# Editing an antibody Fv against a Bacillus YqaH family protein

A helical glutamate, paired with heavy-chain arginines in the starting antibody, marks an acidic patch on the target, a YqaH family protein from Bacillus. Nothing here is measured: structures and outcomes alike are computed predictions.

Target: NLNRFLKADREKAERLFISTRDLISELPAAIEEHDFEGCVEIAATIISNCKDLQRMEHPEQVVQLQ

Starting Fv: VH: QVQLQESGPGLVKPSETLSLTCTVSGGPSFNRRMYWGWIRQPPGKGLEWIGSITYSGNTFYNPSLKSRVTISVDTSKNQFSLKMNSMTAADTAVYYCARAFGVYLSGLGFFEFTYFSYWGQGTLVTVSS VL: QSALTQPPSVSGAPGQRVAISCTGSSANSGLLDRIHWYQQLPRTAPKLLIYGNSLRSSGVPDRFSGSQSGTSASLVITGLQPEDEADYFCQSYDYSLRSAVFGTGTKVTVL

The predicted pose of the binder on its target:
């Protein structure tokens, strides 16, 4: 749901949604393989993606005025 | 700790083919989040990505070099290789191999990233007539 | 290949702050979505400093920080030290060309 993102940000927001979903999905395999360096990089990137999405999100009323 | 080491000739004649090998030692077995790249740097100049190869053998090349570059992997030897045809003086550079981190984006059908976490020390290749 | 442009050089005295910009020519390819930064000391291989715009690689002091906004990204070094004298490169990924792209490079001089 991209209604809470400015039009200029929607393409990036969608990529961040897909990236975050796929990173979360990769984590169980990395754990089972004992690839803990990979786990750290995945987790750090998930956090960074979520901070970016949080910063980019606006109330729908604000987005609709744009 | 993963280590990468480039090997190959330091001198190549114009029009001939450069062949370099990167040997990977230390660190974990190859996995689907790892892929390998070649990057070059002419003396005193910037970095240019040449191409990358995934653990399964899929390749990605710099469009400006694609017609003369081949990258391959030999997982039984923990090695990946660069071949570059038709070398000229403009191709004189330090050549680096590097390991990249990447995650496959199933929704988009390709890998996201690269950033290169581990680099070899580099090997100077001079193209001299 | 200058899709990412950096100033050729910046300088500062020890203890001061320097900033290195990395500017892109197109945002449509996601070129500035994720910017990574490398330090290259003289006659050595590049070393990853910052990945994903702002995440520090292991062992990198917190006086190095990264940020991204719009068509520009920035690497900031505070408390500049003599060992920070090096070349710095930004790097991103061009989704439309499926290619890694390096910035033009910046030489940092410590006065």
């Amino acid at each position: 749901n991209l209604n809470r993102f400015l039009k200029a940000d929607r393409e990036k927001a969608e990529r961040l949604f897909i990236s975050t979903r796929d990173l979360i999905s990769e984590l169980p395999a990395a754990i089972e393989e004992h690839d803990f360096e990979g786990c750290v990089e995945i987790a750090a990137t998930i956090i960074s993606n979520c901070k970016d999405l949080q910063r980019m999100e606006h109330p729908e009323q604000v987005v609709q005025l744009q | 700790q993963v280590q990468l080491q480039e090997s190959g000739p330091g001198l190549v004649k114009p029009s001939e083919t450069l062949s370099l090998t990167c040997t990977v030692s230390g660190g974990p077995s190859f996995n689907r989040r790892m892929y390998w790249g070649w990057i070059r740097q002419p003396p005193g100049k910037g970095l240019e990505w040449i191409g990358s190869i995934t653990y399964s053998g899929n390749t990605f090349y710099n469009p400006s070099l694609k017609s003369r570059v081949t990258i391959s992997v030999d997982t039984s030897k923990n090695q990946f290789s660069l071949k570059m045809n038709s070398m000229t003086a403009a191709d004189t550079a330090v050549y680096y191999c590097a390991r990249a981190f990447g995650v496959y984006l199933s929704g988009l059908g390709f890998f996201e990233f690269t950033y290169f976490s581990y680099w070899g020390q580099g090997t100077l290749v001079t193209v001299s007539s | 290949q200058s899709a990412l442009t950096q100033p050729p050089s910046v300088s500062g005295a020890p203890g001061q702050r320097v900033a290195i910009s990395c500017t892109g020519s197109s945002a449509n390819s996601g070129l500035l979505d994720r910017i990574h930064w490398y330090q290259q000391l003289p006659r050595t291989a590049p070393k990853l400093l910052i990945y994903g715009n702002s995440l520090r690689s292991s062992g990198v002091p917190d006086r190095f920080s990264g940020s991204q906004s719009g068509t520009s990204a920035s690497l900031v070094i505070t408390g500049l030290q003599p060992e920070d004298e090096a070349d710095y490169f930004c790097q991103s990924y061009d989704y439309s060309l499926r290619s890694a792209v390096f910035g033009t490079g910046t030489k940092v001089t410590v006065l």

H: and L: mark the binder's heavy and light chains, numbered sequentially along each; unprefixed residues, such as that glutamate, E26, are the target's. Each trial is compared with the parent sequence, the best design so far, and edits carry forward only where stated.

## Trial 1: R to H at position L:34

In CDR-L1, L:R34 hydrogen-bonds to S19 and N49. Predicted binding is unchanged. Histidine keeps only the N49 bond, while L:Y51 meets A44 and the L:G52 backbone bonds to S48, perhaps compensating.

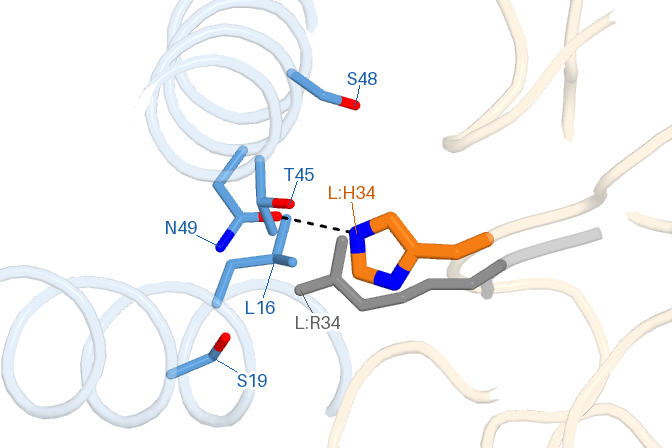
R to H at L:34 near S19 and N49, with the old side chain gray, the new orange and target residues blue. Only one of the repeated predictions is pictured each time, with dashes for its possible hydrogen bonds; the text follows the consensus of the predictions, so the two can differ.

## Trial 2: N to S at position H:31, R to I at H:33

In CDR-H1, H:N31 hydrogen-bonds to D35, and H:R33 forms salt bridges with E26, E33 and D35. The pair is predicted to be tolerated. The pose shifts, serine grazes E26, and isoleucine rests against E26 and I42. Nonpolar contact may offset the lost charge pairing.

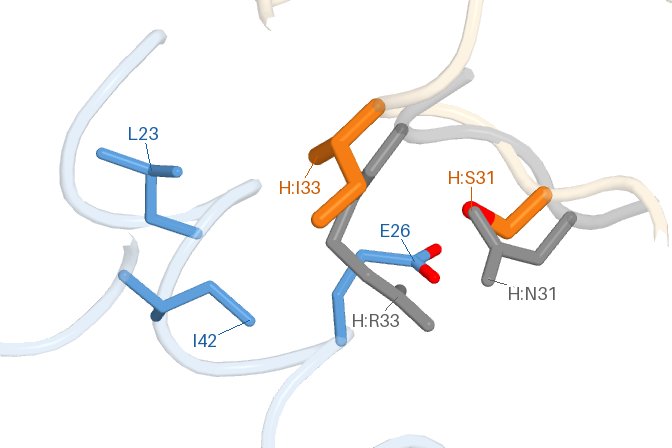
The H:31 and H:33 edits near E26 and I42, with the old binder overlaid on the new pose.

## Trial 3: R to S at position H:32

H:R32 lies against E26 in a salt bridge. The predicted effect is neutral. Serine hardly reaches E26, but new contacts from H:F101 to G38 and H:L108 to R15 may compensate.

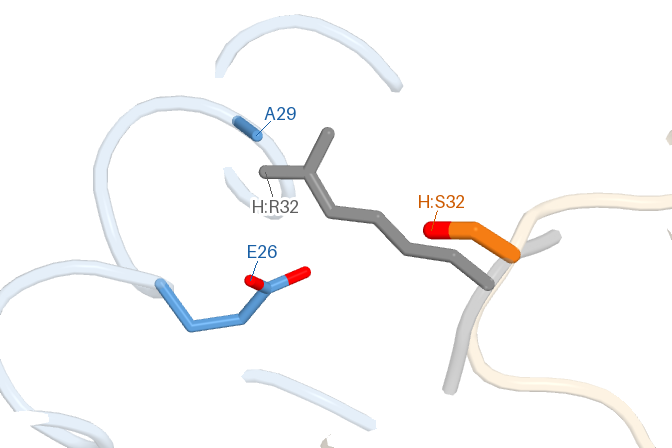
R to S at H:32, with E26 and A29.

## Trial 4: L to P at position H:105, S to I at H:106

In CDR-H3, H:L105 touches S19 and D22, and the H:S106 backbone bonds to D22. The variant comes out level in the prediction. Both replacements merely brush D22, which H:V103 now contacts, suggesting the loop has alternative ways to sit.

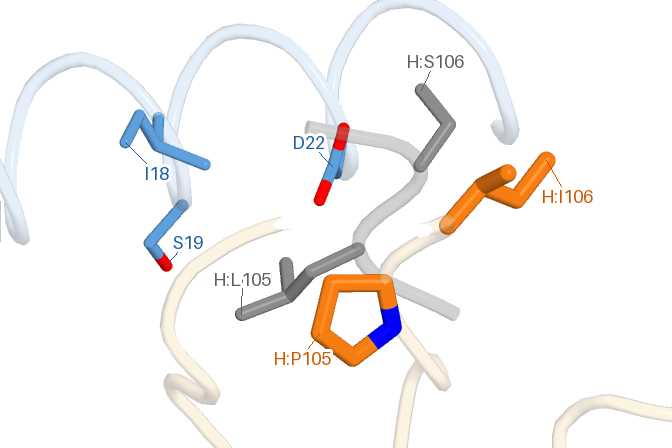
The H:105 and H:106 edits, with I18, S19 and D22.

## Trial 5: N to G at position L:28

L:N28 in CDR-L1 skims E11 and R15. Predicted binding holds steady. Glycine stays faintly in touch with E11, so the amide probably contributes little.

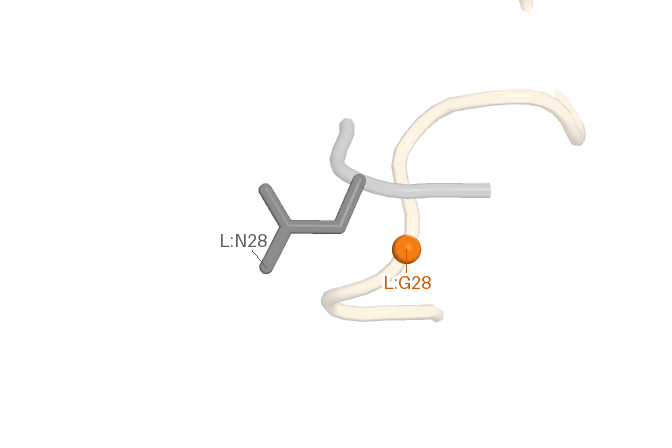
N to G at L:28, with no target residue close enough to draw.

## Trial 6: G to S at position H:107, F to G at H:110, S to A at L:99

H:G107 grazes I18 and D22; H:F110 and CDR-L3's L:S99 lack lasting target contact. Together the edits are predicted to be tolerated. The replacements add no contacts, and losing the H:S106 bond to D22 apparently costs little.

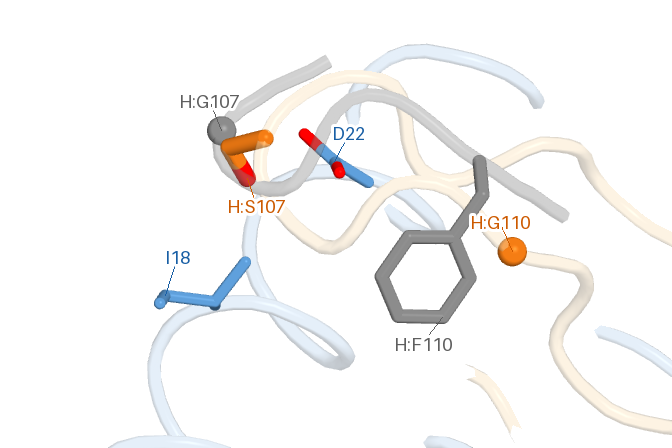
The H:107 and H:110 edits, with I18 and D22.

## Trial 7: N to T at position H:31, R to Y at H:33, Y to Q at H:115

H:N31 bonds to D35, H:R33 bridges the acidic patch, and CDR-H3's H:Y115 leans on and bonds to E41. The prediction shows no clear change. Threonine disengages, glutamine keeps the E41 bond, and tyrosine covers A30 and I42 while bonding to D35, plausibly standing in for arginine.

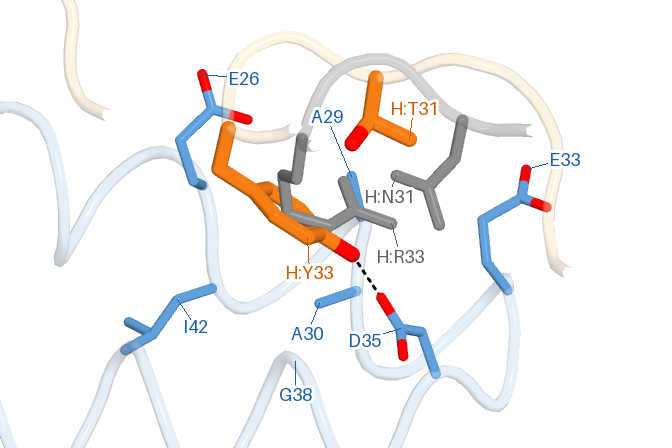
The H:31 and H:33 edits, with A30, D35 and I42.

## Trial 8: R to K at position H:32, D to Q at L:33, S to Y at L:54

H:R32 pairs with E26 and L:D33 with R15, while CDR-L2's L:S54 brushes S48. Predicted binding is unchanged. Lysine preserves its salt bridge, glutamine releases R15, and tyrosine hydrogen-bonds to S48 and D52. Gains and losses may cancel.

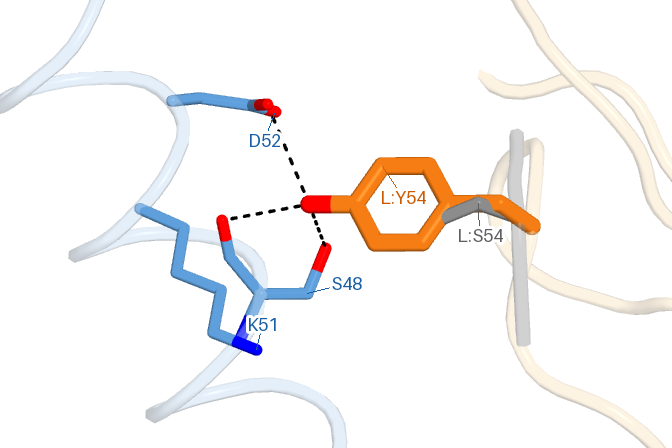
S to Y at L:54, with S48, K51 and D52.

## Trial 9: E to R at position H:112

H:E112 in CDR-H3 hydrogen-bonds to S19. The charge reversal is predicted to be tolerated. Arginine only skims T45, and R15 trades L:D33 for the L:G30 backbone. Neither charge seems preferred here.

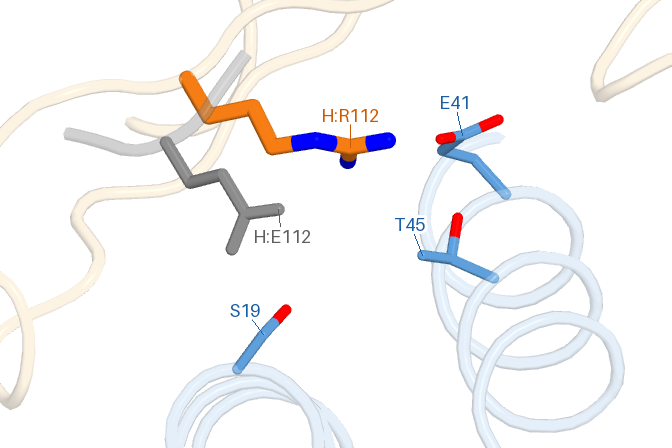
E to R at H:112, with S19, E41 and T45.

## Trial 10: L to F at position L:55

L:L55 in CDR-L2 rests against A44 and S48. The edit is predicted to improve binding and joins the parent sequence. Phenylalanine keeps the A44 contact, L:R34 settles against S48, and L:D33 pairs with K12. The small alanine plausibly leaves room for a flat ring against the helix.

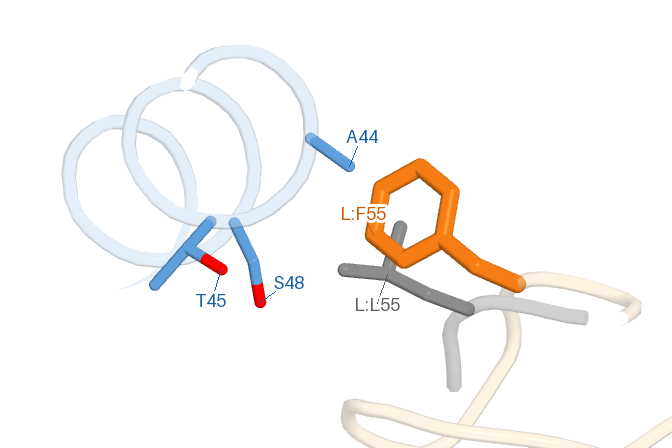
L to F at L:55, with A44, T45 and S48.

## Trial 11: F to L at position H:60, R to H at L:34

H:F60 in CDR-H2 has no stable target contact; L:R34 now touches S48, bonds to N49 and pairs with D52. The variant comes out ahead in the prediction, and both edits are kept. Leucine remains uninvolved, while histidine nestles against S48 and N49 and hydrogen-bonds to N49 and D52. Its compact ring may suit this polar patch, but it was neutral alone in trial 1, so the H:60 edit or the L:F55 background may matter.

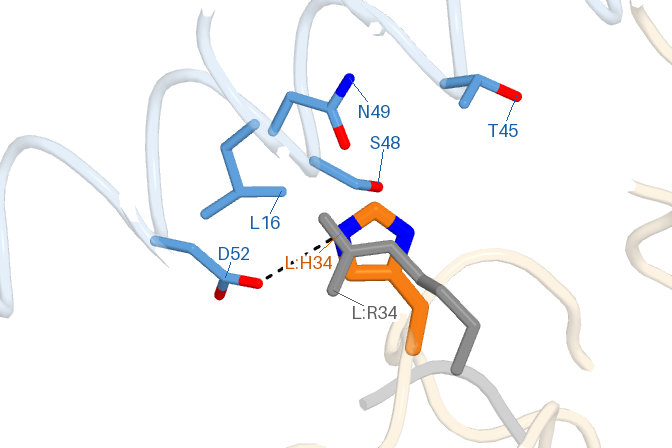
R to H at L:34, with S48, N49 and D52.

## Trial 12: Y to S at position H:104

H:Y104 in CDR-H3 scarcely reaches D22. The predicted effect is neutral. Serine makes the same marginal contact, suggesting the ring is dispensable.

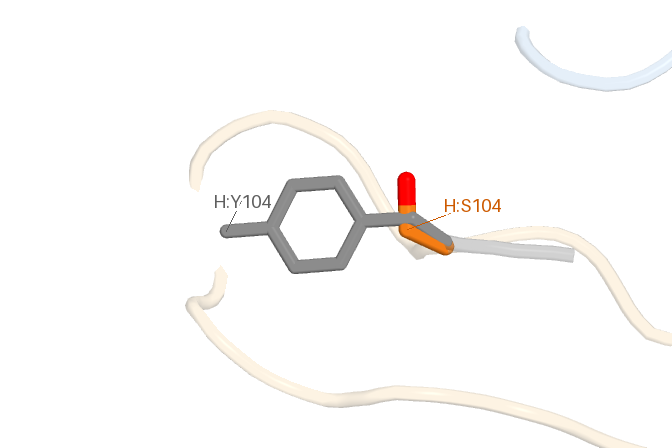
Y to S at H:104, with no target residue near enough to show.

## Trial 13: R to M at position H:33, S to Y at H:106

H:R33 bridges E26, E33 and D35, and H:S106 bonds to D22 through backbone and side chain. The pair is predicted to impair binding. Methionine lies against D22, L23, E26 and I42, tyrosine finds no steady partner, and the pose shifts, separating H:R99 from E37. Losing both polar anchors may be responsible, though each position tolerated replacement earlier and neither edit is isolated.

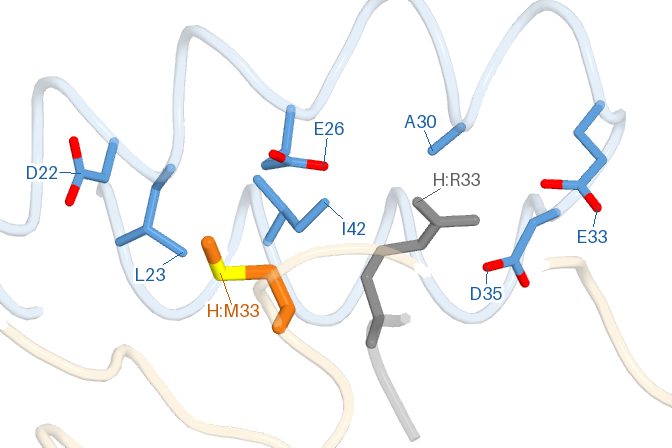
R to M at H:33, with D22, L23, E26 and I42.

## Trial 14: R to S at position H:32

H:R32 still forms its salt bridge with E26. Predicted binding is reduced. Serine hydrogen-bonds to E26 instead, and the L:L32 backbone loses K12. The same edit was neutral in trial 3, so its cost seems to depend on the surrounding sequence; the contacts do not clearly explain why.

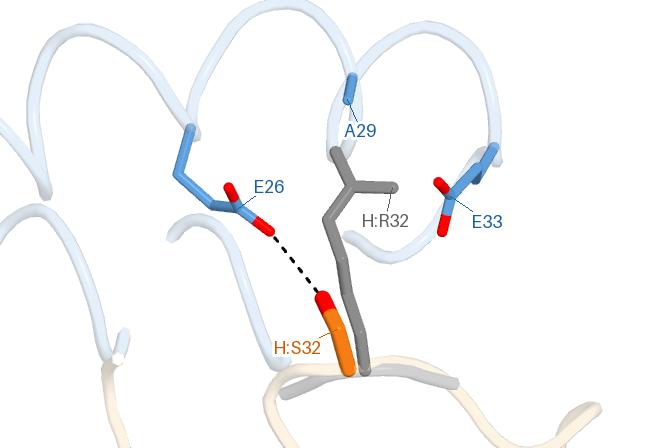
R to S at H:32, with E26, A29 and E33.

## Trial 15: T to A at position H:59, E to Y at H:112, L to A at L:31

H:T59 in CDR-H2 lacks lasting contact, H:E112 now only grazes S19, and L:L31 brushes E11 and R15. The combination is predicted to be advantageous and becomes the parent sequence. Tyrosine lies against T45, H:R99 gains a salt bridge to E41, and the alanines make little or no contact. A ring may cover T45 better than glutamate or arginine does, but no single edit can be credited.

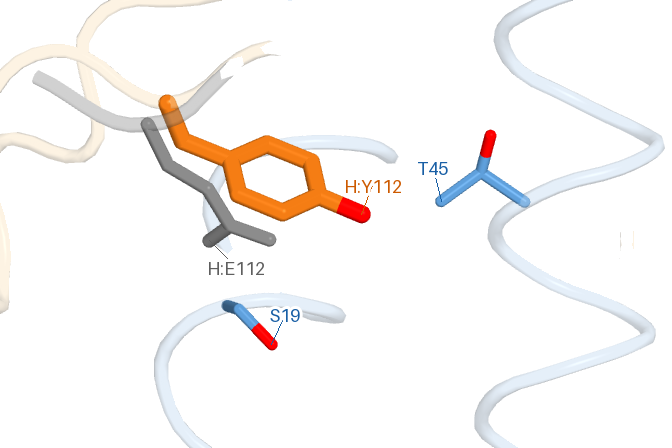
E to Y at H:112, with S19 and T45.

## Trial 16: R to Y at position H:32

H:R32 remains paired with E26. Predicted binding stays about the same. Tyrosine has no steady contact, and H:Y115 meets E41 as H:R99 releases it. The H:32 salt bridge thus appears nonessential in this background.

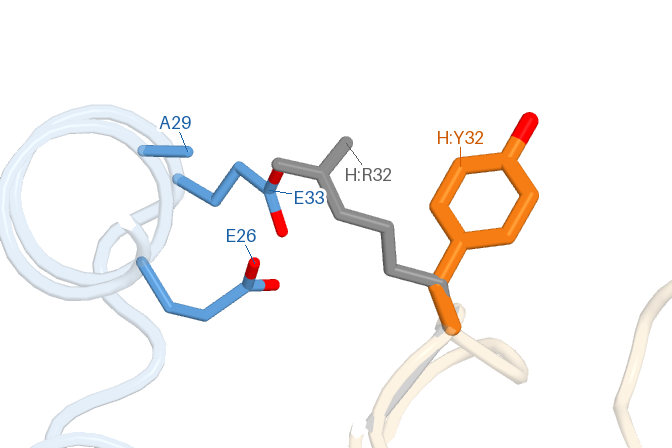
R to Y at H:32, with E26, A29 and E33.

## The resulting design

The best design comes from trial 15 and carries H:A59, H:L60, H:Y112, L:A31, L:H34 and L:F55. Its predicted binding is far better than the starting design's, and its interface is confidently modelled.

Final Fv: VH: QVQLQESGPGLVKPSETLSLTCTVSGGPSFNRRMYWGWIRQPPGKGLEWIGSITYSGNALYNPSLKSRVTISVDTSKNQFSLKMNSMTAADTAVYYCARAFGVYLSGLGFFYFTYFSYWGQGTLVTVSS VL: QSALTQPPSVSGAPGQRVAISCTGSSANSGALDHIHWYQQLPRTAPKLLIYGNSFRSSGVPDRFSGSQSGTSASLVITGLQPEDEADYFCQSYDYSLRSAVFGTGTKVTVL

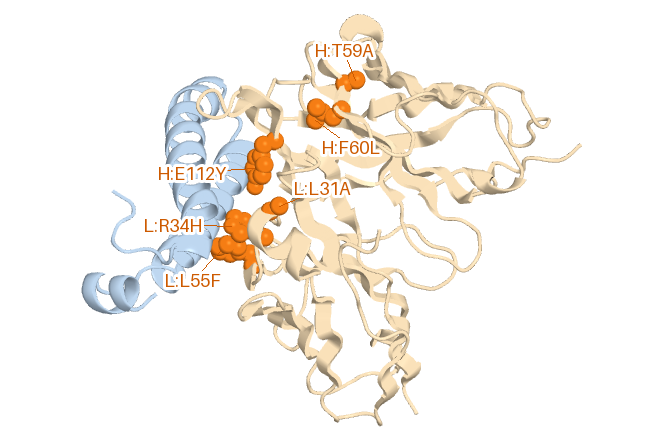
The final complex, with the target pale blue, the binder pale orange and changed side chains as orange spheres.

## What this target wants

Along the helix from A44 to D52, the predictions favor rings: L:F55 against A44 and I47, H:Y112 against T45, and the polar L:H34 bonding to N49 and D52. Only the L:55 gain comes from an isolated edit.

At the acidic residues, the favored design offers positive charges and hydrogen-bond donors. H:R33 engages E26, E33 and D35, H:R99 pairs with E37 and E41, and the small H:S106 and H:G107 bond to D22. H:F101 supplies nonpolar cover for L23 and I42, although neither it nor H:R99 is tested by an edit.

The predictions argue against combining methionine at H:33 with tyrosine at H:106, and against assuming serine is safe at H:32. They favor rechecking neutral edits whenever the parent sequence changes.